Designing an antibody Fv against integration host factor subunit beta

How do you grip a surface made largely of strands and loops, where charged side chains lie among aromatic rings and exposed backbone? Each polar group we bury gives up water and needs a partner in return. That is the problem posed by our target, integration host factor subunit beta from Pseudomonas aeruginosa.

Here is the target: MTKSELIERIVTHQGQLSAKDVELAIKTMLEQMSQALATGDRIEIRGFGSFSLHYRAPRVGRNPKTGESVRLDGKFVPHFKPGKELRDRVNEPE

And here is our starting Fv: VH: QVQLQQSGPRLVRPSQTLSLTCAISGDSIINSGYRWSWIRQSPSRGLEWLGRTPGNDYGPNEYAVSVKSRITVNPDTSRNQFTLQLNSVTPEDTALYYCARVKLTPKTSYFDYWGQGTLVTVSS VL: QSALTQPASVSGSPGQSITISCTGTSSDIGYMDQVTWYQQHPDKAPKVLLYYVSERASGVSSRFSGSKSGNTASLTISGLQAEDQADYHCSSLDENNLEVFGGGTKLTVL

Binder residues carry HC or LC, for heavy or light chain, and all others belong to the target. Numbering runs sequentially along each chain, without an antibody scheme. Every structure and outcome here is a computer prediction, untested by experiment. Each step modifies the current lead and is compared with it.

Step 1. We begin with HC Y58D in CDR-H2 and LC M32G in CDR-L1. The tyrosine rests against the target's H54, and the methionine lies across P58, R59, V60 and R71. Predicted binding is far weaker, so we keep the starting design. The variant cannot be placed reliably on the target. Lost packing is a plausible cause, but we cannot tell which substitution is responsible.

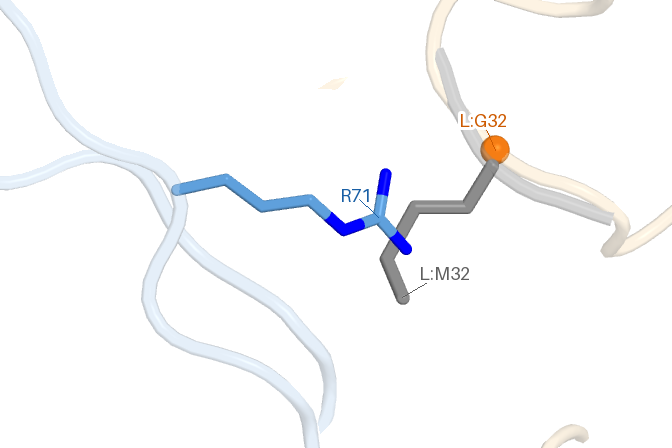
LC M32G near target R71, with the old binder laid onto the new pose, the old side chain gray, the new one orange and the target blue. Each close-up shows one of several predicted models, with close polar atoms joined by dashes; the description keeps to bonds found in a majority of the models.

Step 2. Now we combine HC S32A in CDR-H1 with HC D57E and HC Y58D in CDR-H2. The serine hydrogen-bonds to the backbone at G40 and L53, the aspartate pairs with K81, and the tyrosine touches H54. Computed binding is essentially unchanged, and the lead stays. Alanine keeps the backbone bond to G40, glutamate keeps K81, and HC D58 engages R42 and H54. Since HC Y58D is tolerated here, suspicion for step 1 shifts toward the glycine.

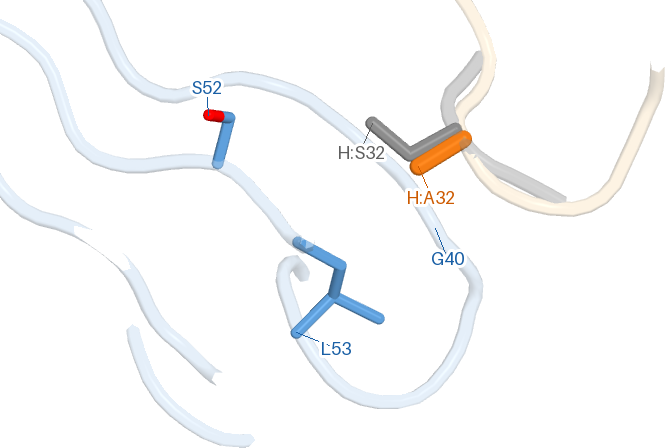
HC S32A beside target G40, S52 and L53.

Step 3. Next come HC N31I in CDR-H1, HC Y58R and LC M32Y. The asparagine hydrogen-bonds to D41 and the T39 backbone, the tyrosine meets H54, and the methionine covers P58 through V60 and R71. This is a much poorer predicted binder, with no trustworthy pose, and we drop it. Lost hydrogen bonds, a positive charge near basic residues and an awkward ring could each contribute.

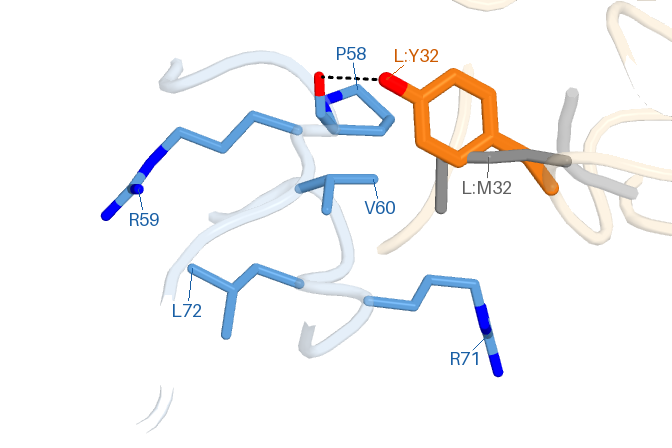
LC M32Y among target P58, R59, V60, R71 and L72.

Step 4. Within CDR-H1, we try HC I30R and HC G33F. The isoleucine leans on R42, while the glycine only grazes G40 and F76. Computed binding goes up, and this becomes the current lead. Phenylalanine nestles against A38, T39, G40, L53 and F76, and arginine forms a salt bridge with E44 despite lying near the positive R42. Filling that space and pairing those charges probably outweigh the repulsion and the loss of the bond from HC N31 to D41.

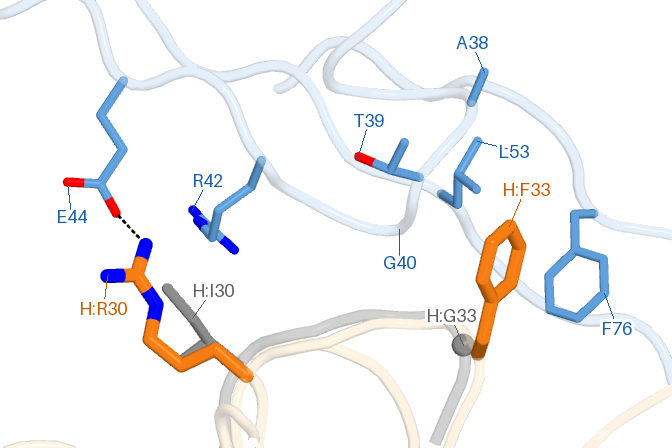
HC G33F and HC I30R with target A38, T39, G40, R42, E44, L53 and F76.

Step 5. Consider HC N31L with LC M32Y. The asparagine bonds to the T39 backbone and touches G40; the methionine spans P58 through V60. Computed binding goes down sharply, so neither is kept, and the pose is too uncertain to interpret. As in step 3, we have both removed an amide and introduced a rigid ring, and either could be the trouble.

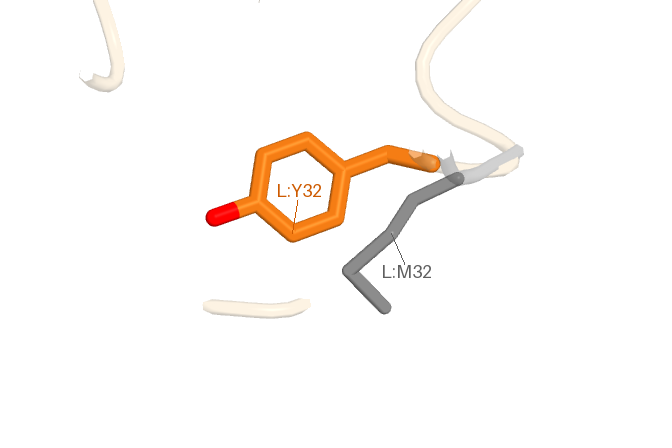
LC M32Y, with the old binder laid onto the new pose and no target residue close enough to draw.

Step 6. Here we make HC R35I in CDR-H1, HC Y58Q and LC M32L. The arginine brushes Y55, the tyrosine contacts H54, and the methionine covers P58 through V60. Predicted binding is stronger, and all three carry forward. Glutamine keeps H54 and adds a hydrogen bond to the Y55 backbone, leucine covers the methionine's patch plus R71, and isoleucine makes no lasting contact. The new bond may help, though its effect is not isolated.

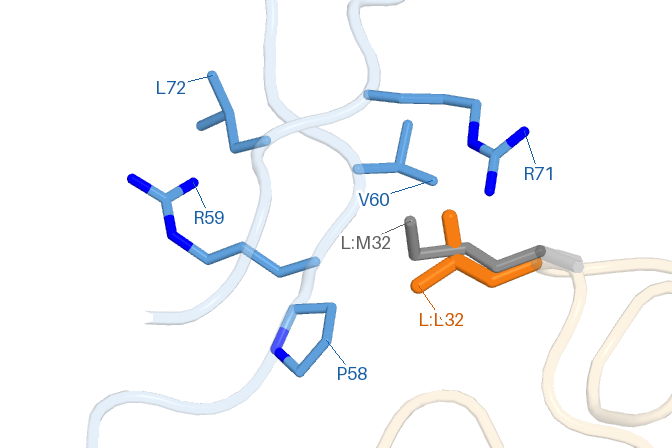
LC M32L against target P58, R59, V60, R71 and L72.

Step 7. We turn to CDR-L1 with LC Y31I, LC L32E and LC D33Q. The tyrosine touches V60 and bonds to its backbone, the leucine covers the neighboring patch, and the aspartate pairs with R71. The variant is expected to be a far weaker binder and is set aside. Glutamate takes over the R71 salt bridge, but the loop's packing largely disappears, and HC K107 in CDR-H3 loses D73. Charge pairing apparently cannot replace a close fit here.

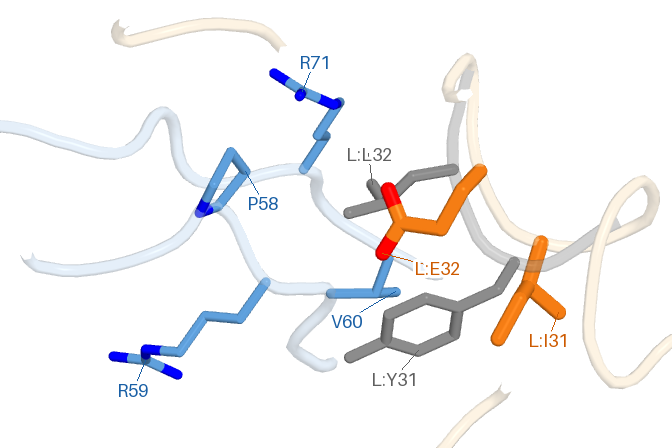
LC L32E and LC Y31I near target P58, R59, V60 and R71.

Step 8. What about HC F33L, HC D57E and HC Q58D? The phenylalanine sits between A38 through G40, L53 and F76, the aspartate now pairs with R42 and K81, and the glutamine holds H54 and Y55. The combination is predicted to impair binding, so the lead stands. Leucine misses A38 and L53, glutamate disengages, and HC D58 takes over the salt bridges without the Y55 bond. Both loops may share the cost.

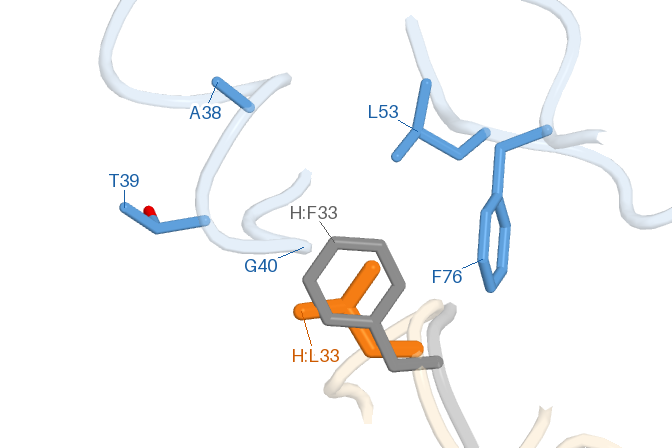
HC F33L with target A38, T39, G40, L53 and F76.

Step 9. Take HC F33L alone, replacing the ring that touches A38, T39, G40, L53 and F76. Predicted binding is slightly weaker, and phenylalanine stays. Leucine again misses A38 and L53 but retains the rest, which may explain the small penalty. The CDR-H2 substitutions therefore probably contributed to the loss in step 8.

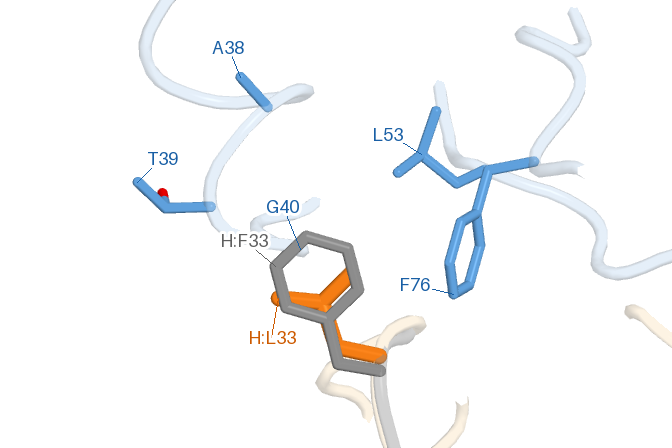
HC F33L beside target A38, T39, G40, L53 and F76.

Step 10. Now HC D57E and HC Q58D join LC Q34F in CDR-L1. The aspartate pairs with R42 and K81, HC Q58 holds H54 and Y55, and LC Q34 skims P58. We get a poorer predicted binder and discard it. The new ring rests on P58, but glutamate again disengages, HC D58 takes its charged partners, and the Y55 bond goes. The added packing seems unable to compensate.

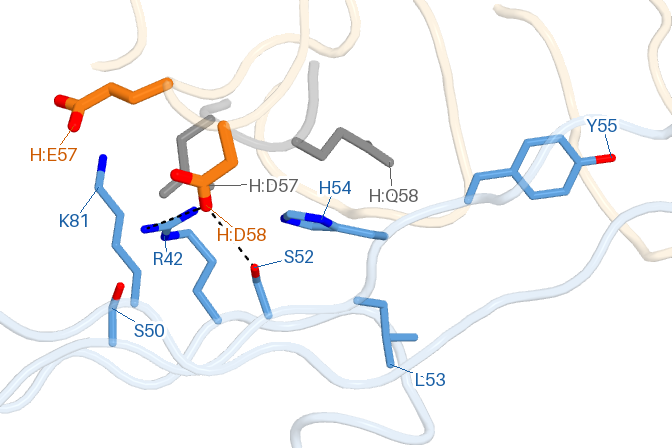
HC Q58D and HC D57E near target R42, S52, H54, Y55 and K81.

Step 11. Let us isolate HC Q58D, where glutamine touches H54 and bonds to the Y55 backbone. Computed binding goes down, leaving the lead unchanged. Aspartate keeps H54 and gains R42 and S52, but lacks the Y55 bond. Meanwhile, HC R30 loses its salt bridge to E44, and HC N31 its bond to T39. In this setting, the new contacts seem to cost more than they bring.

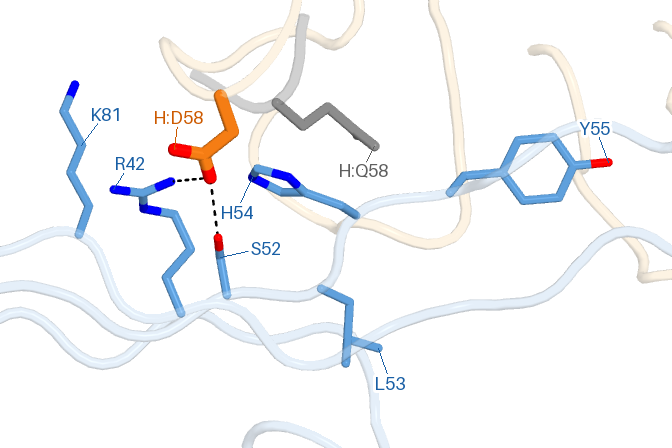
HC Q58D among target R42, S52, H54, Y55 and K81.

Step 12. This time HC Q58D comes with HC I35R and LC L32M, both restoring starting residues. The glutamine holds H54 and Y55, the isoleucine has no regular partner, and the leucine covers P58 through V60 and R71. The set is predicted to improve binding slightly and becomes the current lead. Arginine grazes Y55, methionine covers P58 through V60, and aspartate now keeps both H54 and the Y55 bond. Its value seems to depend on its surroundings, though we cannot say which restored residue matters.

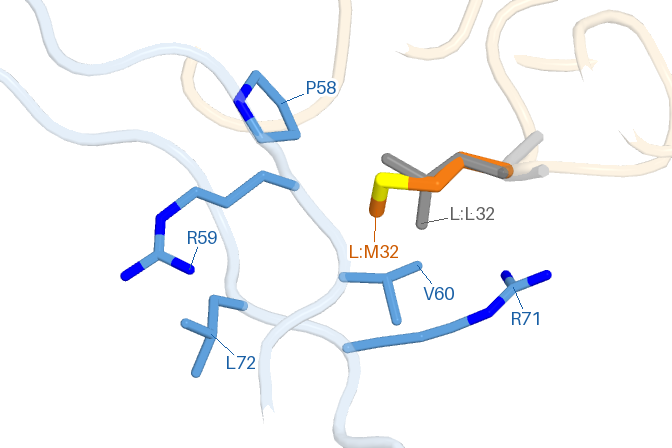
LC L32M against target P58, R59, V60, R71 and L72.

Step 13. On this lead we revisit HC F33L, with the ring still touching A38, T39, G40, L53 and F76. Predicted binding holds about level, and we retain phenylalanine. Leucine once more reaches only T39, G40 and F76. Together with step 9, this suggests that a smaller hydrophobic side chain does most of the ring's job.

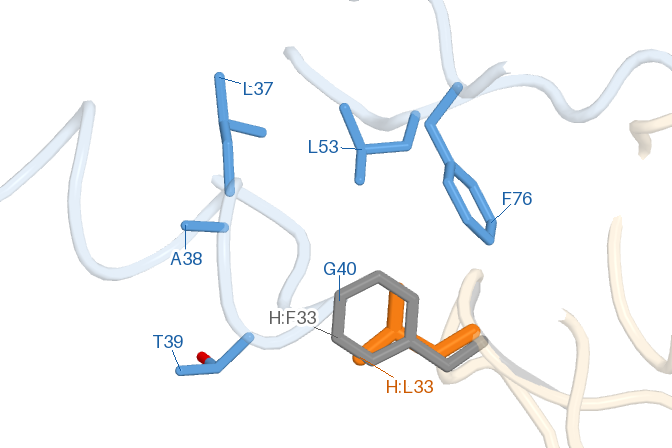
HC F33L surrounded by target L37, A38, T39, G40, L53 and F76.

Step 14. Next we try HC R30D, LC Y31Q and LC D33Y. The arginine pairs with E44 beside R42, the tyrosine holds V60, and the aspartate pairs with R71. The result is a slightly poorer predicted binder, which we leave behind. Both salt bridges and the V60 backbone bond vanish, while LC Y33 settles against V60 and R71, and LC Y52 also engages R71. Those replacement contacts may cushion the loss.

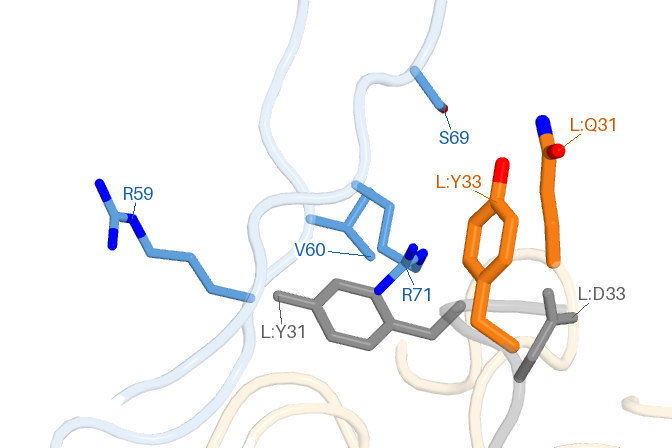
LC D33Y and LC Y31Q near target R59, V60, S69 and R71.

Step 15. Now take HC D58M, LC Y31W and LC D33Y. The old residues hold, respectively, H54 and the Y55 backbone, V60, and R71. Predicted binding is far weaker, and none carries forward. Methionine touches H54 without the Y55 bond, tryptophan finds no stable contact, and tyrosine merely leans on R71. HC N31 also lets go of T39 and G40, so the damage probably spreads across several loops.

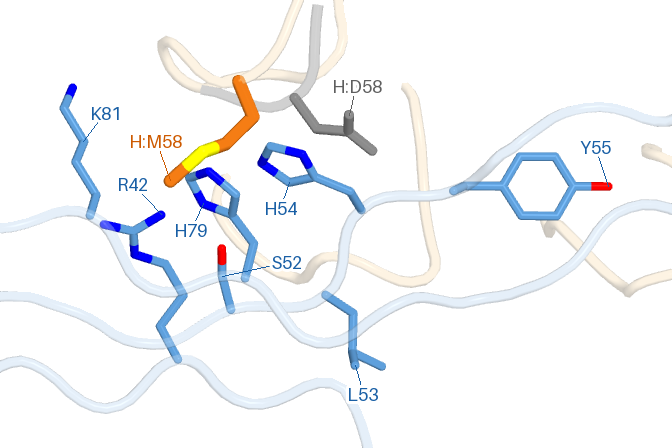
HC D58M among target R42, S52, H54, Y55, H79 and K81.

Step 16. In CDR-H3 we make HC T105F, where threonine hydrogen-bonds to Y55 through its own backbone. This is expected to be a weaker binder, so threonine stays. The backbone bond survives, but the ring gains no packing against the target. Elsewhere, HC K107 loses its salt bridge to D73 while HC D58 gains one to R56. The bulk may disturb the loop, though the contacts do not settle the cause.

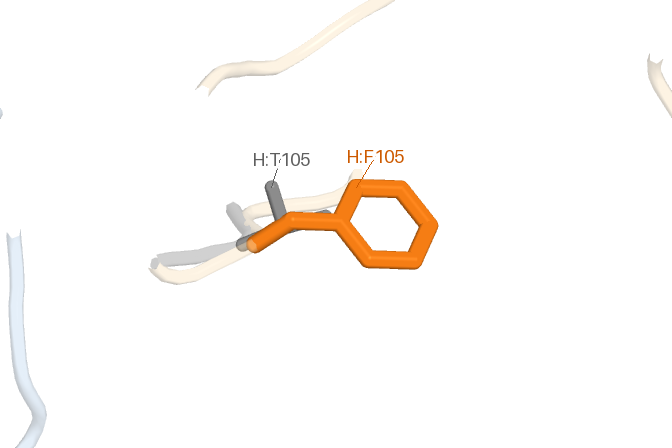
HC T105F, with no target residue close enough to draw.

Step 17. We try HC S32A alone. The serine lies against G40 and L53 and hydrogen-bonds to the backbone of each. Computed binding goes up slightly, and we keep the substitution. Alanine preserves the packing and the backbone bond to G40, giving up the bond to L53. Perhaps the hydroxyl did not repay the cost of leaving water, but no new contact explains the gain.

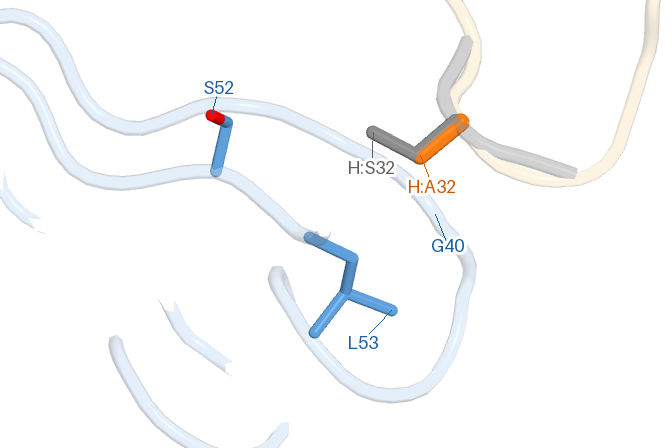
HC S32A against target G40, S52 and L53.

That gives us the best design of the series: VH: QVQLQQSGPRLVRPSQTLSLTCAISGDSIRNAFYRWSWIRQSPSRGLEWLGRTPGNDDGPNEYAVSVKSRITVNPDTSRNQFTLQLNSVTPEDTALYYCARVKLTPKTSYFDYWGQGTLVTVSS VL: QSALTQPASVSGSPGQSITISCTGTSSDIGYMDQVTWYQQHPDKAPKVLLYYVSERASGVSSRFSGSKSGNTASLTISGLQAEDQADYHCSSLDENNLEVFGGGTKLTVL

It differs from the start by HC I30R, HC S32A, HC G33F and HC Y58D. Its predicted binding is far stronger, and its interface is modelled with confidence.

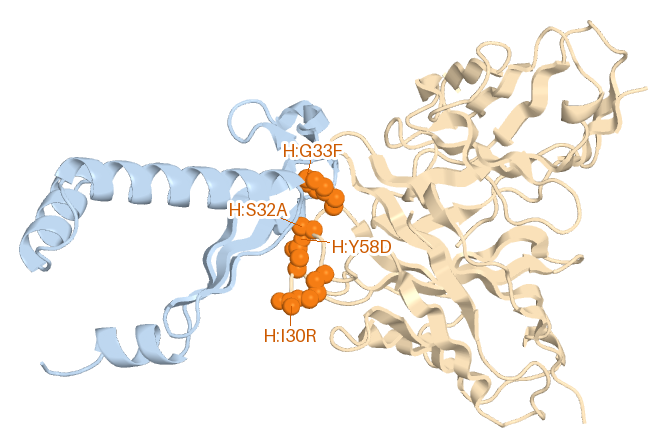
The whole final complex, with the target pale blue, the binder pale orange and side chains that differ from the start as orange spheres.

So what does this target want? In CDR-H1, the predictions favor a small residue at HC 32 and a sizable hydrophobic one at HC 33, facing G40 and F76, with phenylalanine at most slightly ahead of leucine. Beside them, HC R30 reaches E44 and the amide of HC N31 meets the T39 backbone. In CDR-H2, they lean toward aspartate at HC 57, near R42, and a polar side chain at HC 58 that touches H54 while bonding to the Y55 backbone. Glutamine can do that, and aspartate can in some settings.

The favored designs also keep CDR-H3 intact, with HC L104 against Y55 and F76, backbone bonds from HC T105 and HC P106, and HC K107 paired with D73. In CDR-L1, they keep LC Y31 on V60, methionine or leucine at LC 32, and LC D33 opposite R71.

The predictions argue against phenylalanine at HC 105 and against trading the Y55 backbone bond for salt bridges. Glycine, tyrosine or glutamate at LC 32 and hydrophobic residues at HC 31 also look risky, although we see those only alongside other substitutions.